The target was a putative pterin-4-alpha-carbinolamine dehydratase from Planctomycetota.

Target sequence: MAKKPTRPAAGSGPSKAAAAPSAPTSAGGNHAPVISDAEIETRLTTMPEWGHVGEALQRTFIFPDFVKAMTFVDRVAEEAEKAQHHPDILIRYNKVTMTLSTHDSGGITQKDFDLAQAMDRLA

Starting nanobody, numbered sequentially along the chain: QWQLVESGGGLVQAGGSLRLSCTASGFTISNFYLGWYRQTAGNEREWVAFITIRGRTWYADSVKGRFTISRDNAKNTVYLQMNSLKPEDTAVYYCAAMRYNSDDDSWGQGTPVTVSS

Backbone model:
């Protein structure tokens, strides 16, 4: 017998034809520049597990159990403190959803991409 | 309709080997985390082996060095190679496909493995 029916896939990172990355655009004041939607799409072609969701980057990481998930979260916490940039972290047993944005800039910045790449190396 | 179908279970003597296969239909496994779990009578289901989208693997301590999980996205199939089988490996083995939304998690019906001494 089939197990649970599943809904169509959602929340996987989209991918689109890439263009060369361009410099981030400034969003205001002394904060990191906001990266344009076009450049975000280009960068996400090399990061297919990440999605552009609202004004944030989002990925869900899955582990065999809760202990392995929390070990990953602890390692991410160390990288976030070093970077002085912190994600929203949602932990649902063995699934960890990381959401990255730069509130002071009002969008997605290079800080978000740097930490996303660090998380991918730790996973 | 989304399905996972296990095969390759059966009766085997201690020290022997089996290869379990789990083939998906109705969806592709390329963006799923995959795992093998097992359950003995009267006990909770336990994870045995786990493989990420990018191919990183974990194994339960009780099977490390004896079992190998692998994925073949082109064949829409995940495998469990079980070597040096012991009677305590006797269980029903389930494959699972998981992603961010737990409602999207899919499970097979299970394939029994019996290891005789």
């Amino acid at each position: 017998m089939a197990k649970k029916p599943t809904r169509p896939a959602a929340g996987s990172g989209p991918s689109k034809a890439a263009a060369a990355p361009s410099a981030p655009t400034s969003a205001g004041g002394n904060h990191a520049p906001v990266i344009s939607d076009a450049e975000i799409e280009t960068r996400l072609t090399t990061m297919p597990e990440w999605g552009h969701v609202g004004e944030a980057l989002q990925r869900t990481f899955i582990f065999p159990d809760f202990v392995k998930a929390m070990t990953f979260v602890d390692r991410v916490a160390e990288e976030a403190e070093k970077a002085q940039h912190h994600p929203d972290i949602l932990i649902r047993y063995n699934k960890v959803t990381m959401t990255l944005s730069t509130h002071d800039s009002g969008g997605i910045t290079q800080k978000d991409f740097d930490l996303a790449q660090a998380m991918d190396r730790l996973a | 309709q989304w399905q996972l179908v296990e095969s390759g279970g059966g009766l085997v003597q201690a020290g022997g080997s089996l290869r379990l296969s789990c083939t998906a239909s109705g969806f592709t496994i390329s963006n799923f985390y995959l795992g093998w779990y097992r359950q003995t009578a009267g006990n909770e289901r336990e994870w045995v082996a786990f493989i990420t989208i990018r191919g990183r693997t974990w194994y339960a301590d009780s099977v490390k060095g004896r079992f190998t999980i692998s994925r073949d996205n082109a064949k829409n199939t995940v495998y469990l190679q079980m070597n040096s089988l012991k009677p305590e490996d006797t269980a029903v083995y389930y494959c699972a496909a998981m992603r961010y939304n737990s409602d999207d998690d899919s499970w097979g019906q299970g394939t029994p493995v019996t290891v005789s001494s």

All structures and binding effects were computed rather than measured, and may be mistaken.

The first mutant introduced Y33H and Y100F into the starting nanobody, the initial template. Y33 hydrogen-bonded to target R59 and lay against I62, while Y100 bonded to the backbone of target G11 and touched T60. The predicted change in binding was a large decrease, and the template was kept. No reliable complex emerged. Both mutations removed a bonding hydroxyl, but their effects could not be separated.

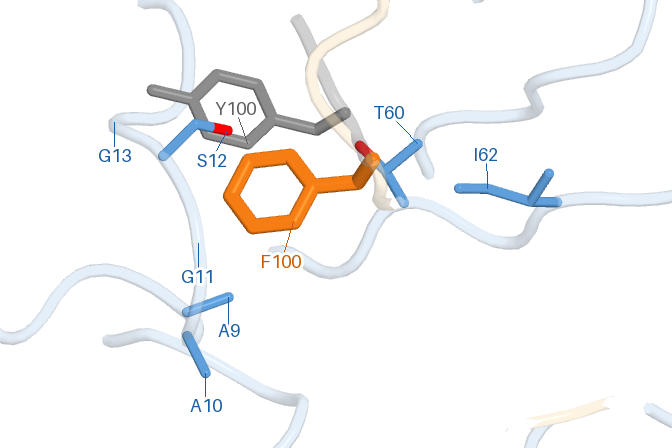
Y100F near target G11, T60 and I62, with the old side chain gray, the new one orange and target residues blue. The close-ups each come from a single predicted structure, whose polar contacts are dashed; only those that persist from model to model count as bonds in the text.

I53R and R99Y replaced an isoleucine that grazed target E49 and an arginine whose backbone bonded to target K95. With these mutations, the nanobody was predicted to bind about as well as before, and neither was kept. In a shifted pose, R53 formed a salt bridge with target E49 but approached the positive R59, and binder S102 lost its bond to target K95. Gains and losses may have cancelled.

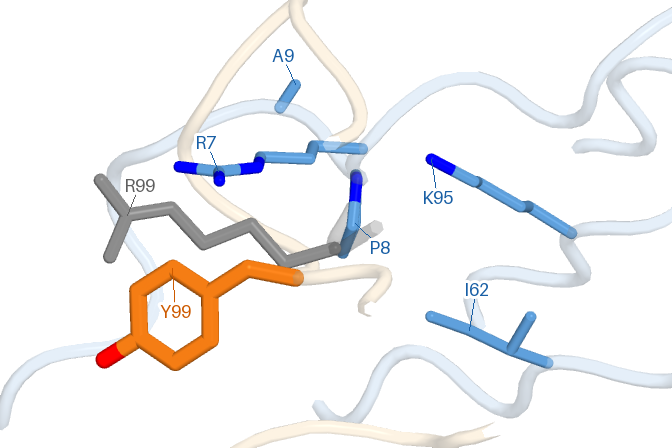
R99Y with target R7, I62 and K95.

Y33D and F50V removed two aromatic rings: Y33 contacted target R59 and I62, and F50 rested on target I62, F63 and P64. Relative to the template, the pair sharply lowered predicted affinity. The mutant could not be placed with confidence. The smaller side chains may have left this hydrophobic patch poorly covered.

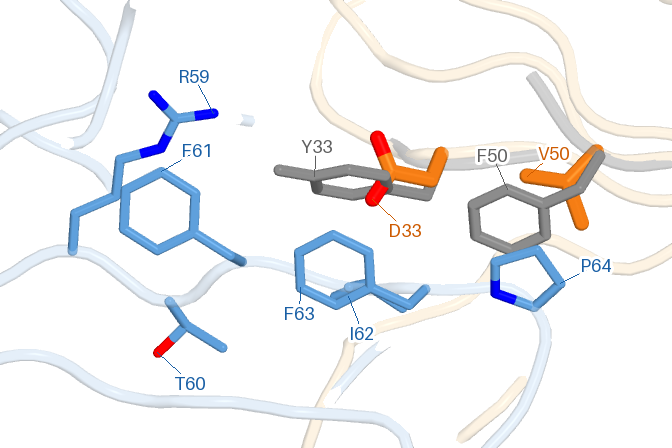
Y33D and F50V laid onto the template pose, beside target R59 through P64.

R54K altered an arginine salt-bridged to target E49 and D120, and S102Q lengthened a serine hydrogen-bonded to target K95. In the predictions, this mutant fell far short of the template. It had no dependable pose, so contacts offered no explanation, although both polar interactions may have been sensitive to side-chain geometry.

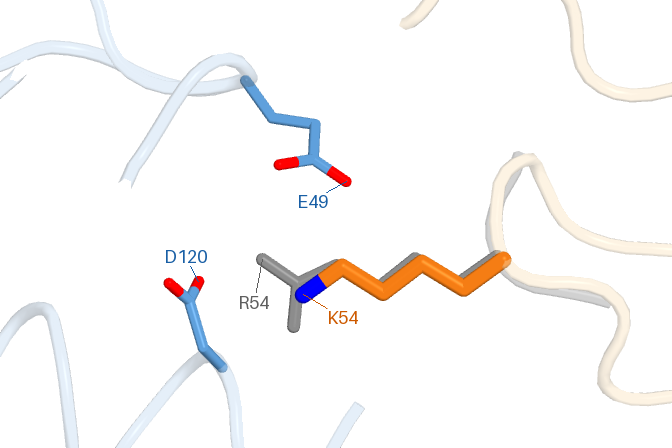
R54K laid onto the template pose, with target E49 and D120.

F50H changed the ring covering target I62, F63 and P64, and Y100L replaced the tyrosine at target G11 and T60. The computed effect was a steep drop in binding. No convincing complex was obtained. A polar imidazole plausibly suited the hydrophobic patch less than a phenyl ring did, though Y100L could also have contributed.

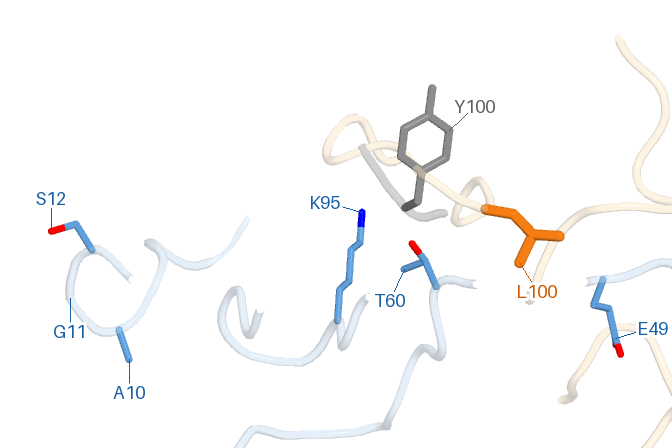
Y100L with target G11, T60 and K95.

Y33A truncated the tyrosine at target R59 and I62, while W58Y reduced the ring lying on target F63, P64 and K68. This nanobody ended up with weaker predicted binding. A33 still touched target I62 without bonding to R59, and Y58 retained the tryptophan's partners. The pose moved, however, breaking the bond from binder S102 to target K95 and bringing binder R56 near the like-charged target R75. Any of these changes could have been costly.

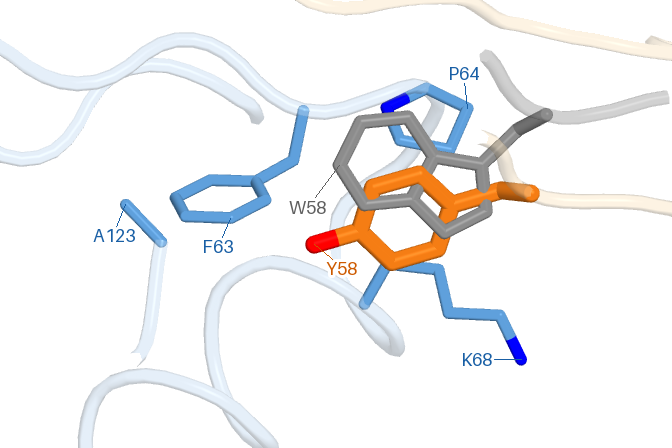
W58Y with target F63, P64 and K68.

I53V shortened a residue in marginal contact with target E49, and D105N neutralized the aspartate paired with target K95. Against the template, these mutations lowered modelled affinity. V53 still grazed target E49, but N105 had no stable partner, and in the shifted pose binder S102 bonded to target K95 through its backbone instead. The lost salt bridge was a plausible cause.

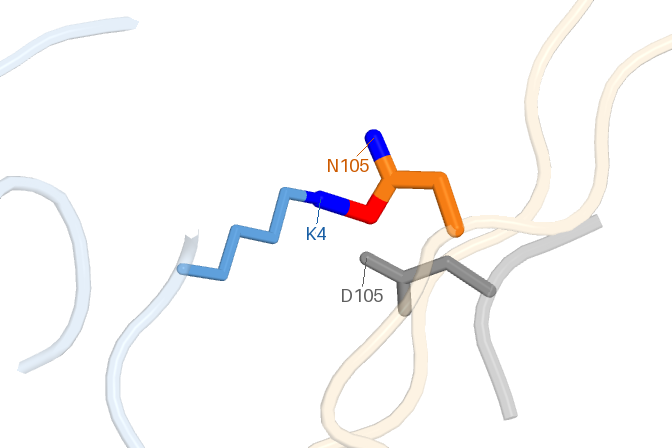
D105N near target K4, with the template laid onto the new pose.

Y33A, at the site contacting target R59 and I62, was next combined with D103I, at a residue that brushed target K4 and T6. The mutant was predicted to perform like the template and was not adopted. A33 kept only the contact with target I62, I103 brushed target R7, and binder W47 gained packing against target D65. The bond to target R59 thus appeared dispensable here, suggesting that W58Y had contributed to the earlier decline, unless D103I was compensating.

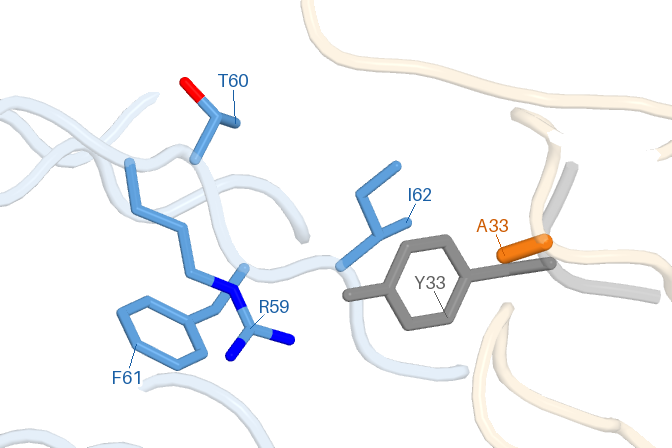
Y33A with target R59 through I62.

M98W enlarged a residue lightly touching target I62, N94 and K95, and S102G removed a side chain bonded to that lysine. The predicted result was a large loss of binding. No trustworthy pose was found. Crowding by tryptophan and added flexibility in CDR3, the third binding loop, were both possible causes.

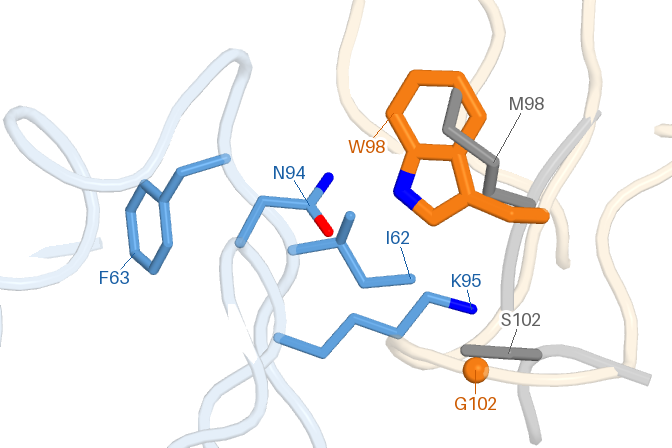
M98W and S102G laid onto the template pose, with target I62, N94 and K95.

F50Y added a hydroxyl to the ring on target I62, F63 and P64, and R54L removed the charge paired with target E49 and D120. With both in place, the nanobody was expected to bind far worse. Its position on the target was unresolved. Leucine could not form salt bridges, and the hydroxyl may have been hard to bury.

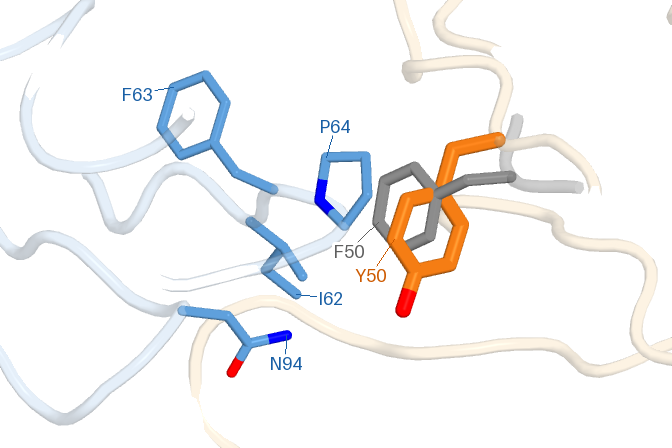
F50Y with target I62, F63, P64 and N94.

F50H, again at the contact with target I62 through P64, was paired with R99M, at the residue whose backbone bonded to target K95. Predicted affinity fell far below that of the template, and no reliable pose remained. Because position 99 had tolerated tyrosine, the loss of F50 was the likelier cause.

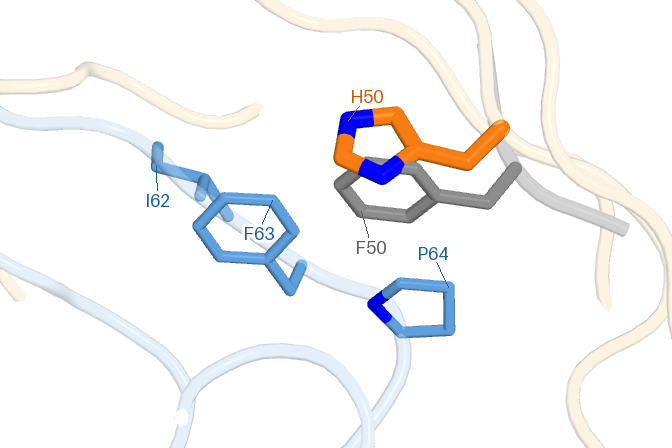
F50H with target I62, F63 and P64.

R56L replaced an arginine that lay against target A123 and bonded to its backbone, and M98D placed a charge at the site skimming target I62, N94 and K95. The mutant greatly underperformed the template in predicted binding. Its contacts could not be established. Losing the bond to the target's C-terminal residue may have mattered, as may the new charge.

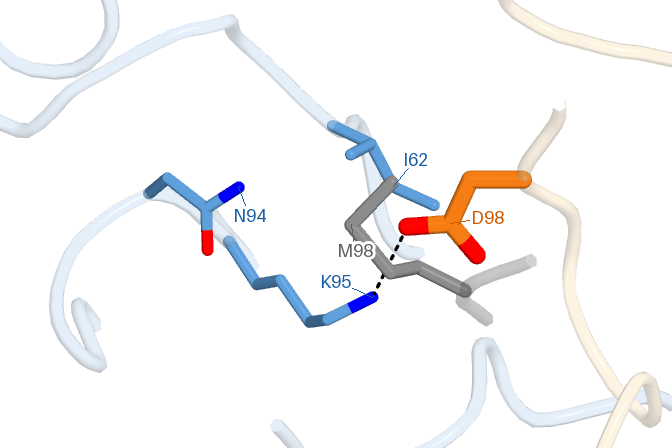
M98D with target I62, N94 and K95.

M98S shortened the methionine near target I62, N94 and K95, and Y100P replaced the tyrosine contacting target G11 and T60. The predicted change in binding was an increase, and this mutant became the template. S98 grazed target I62, while P100 rested on target T60 without the bond to G11. As the pose shifted, the backbone of binder S102 took over bonding to target K95 from its own side chain and the binder R99 backbone, and binder R56 approached target R75. These contacts did not readily explain the gain; proline may have stiffened CDR3 in a favorable shape.

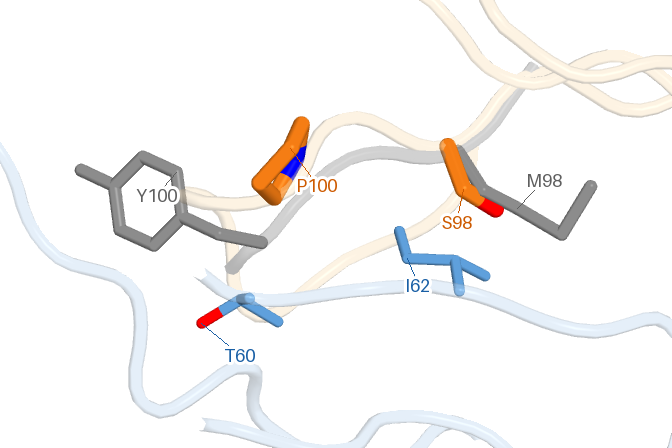
M98S and Y100P near target T60 and I62, with the previous template laid onto the new pose.

On this template, F50H altered the ring on target I62, F63 and P64, and D103T changed a residue with no lasting target contact. The nanobody came out with much weaker predicted binding and no credible pose. Since D103 had no partner to lose, the result again pointed to F50.

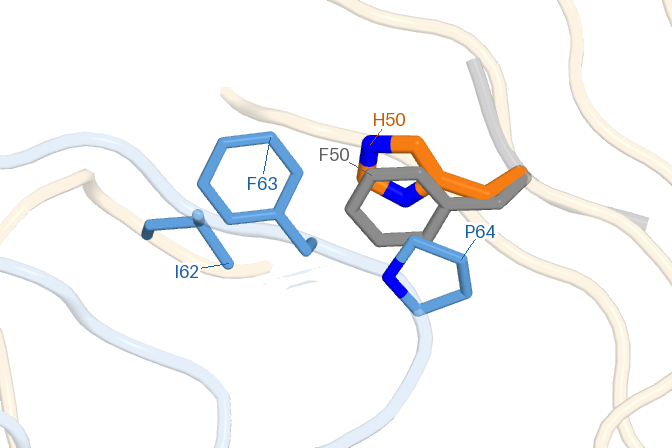
F50H laid onto the template pose, with target I62, F63 and P64.

T52N and D104V changed two residues that lacked steady contact with the target. Compared with the template, they raised predicted affinity, and both were carried forward. The pose shifted, with N52 just reaching target A123 and V104 still without a partner. Direct contacts did not account for the gain, which may have reflected loop shape or the removal of a negative charge.

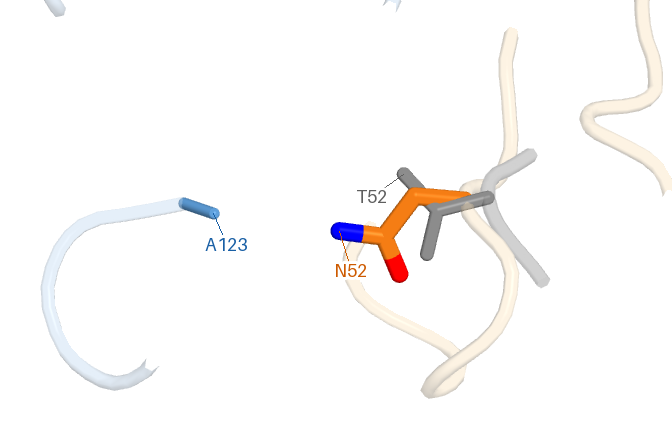
T52N with target A123.

R54K replaced the arginine bridging target E49 and D120, and S98D changed the serine grazing target I62. In the predictions, the mutant roughly matched the template, which was retained. K54 exchanged its salt bridges for a bond to the target D120 backbone, while D98 lay against target I62 and formed a salt bridge with K95. In the shifted pose, binder I53 settled against target E49 and binder S102 lost its bond to target K95. The new salt bridge may have offset the losses. K54 and D98 had each appeared in much poorer mutants, so their effects probably depended on the surrounding sequence.

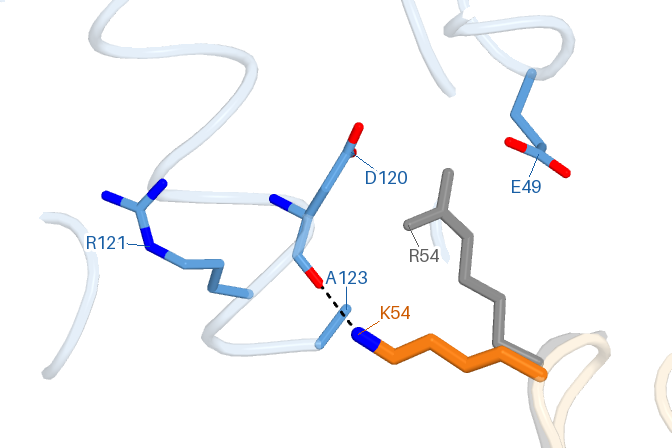
R54K with target E49, D120, R121 and A123.

The best design carried T52N, M98S, Y100P and D104V. It was predicted to bind far better than the starting nanobody, with moderate confidence in the modelled interface.

Final sequence: QWQLVESGGGLVQAGGSLRLSCTASGFTISNFYLGWYRQTAGNEREWVAFINIRGRTWYADSVKGRFTISRDNAKNTVYLQMNSLKPEDTAVYYCAASRPNSDVDSWGQGTPVTVSS

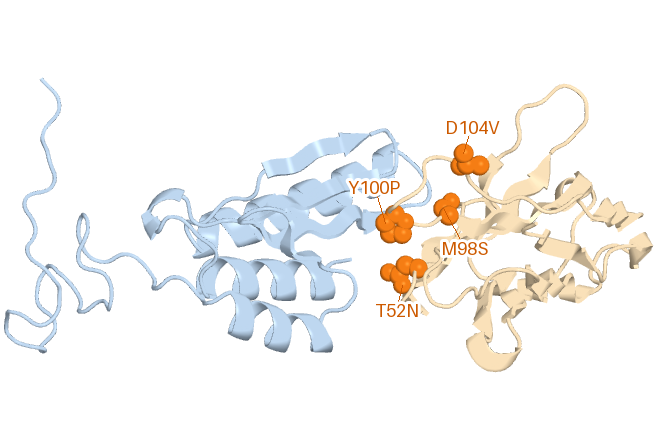
The final complex, with the target pale blue, the binder pale orange and side chains differing from the start as orange spheres.

Overall, the predictions favored aromatic cover of target I62, F63, P64 and K68 by binder W47, F50 and W58. Phenylalanine at position 50 had the strongest support, because every mutant lacking it fared far worse, although each carried a second mutation. W47, which also bonded to target D65, was never varied. Around this core, the favored design placed R54 between target E49 and D120, R56 against the backbone of target L122 and A123, and the S102 backbone at target K95. Binder Y33 contacted target R59 and I62, but alanine was tolerated there in one pairing.

In CDR3, the predictions favored a small serine at 98 together with proline at 100, against target T60. They also favored N52 with V104, despite little direct contact. They argued against smaller or more polar residues at 50, leucine in place of either interface arginine at 54 or 56, tryptophan at 98, and giving up a salt bridge without a replacement.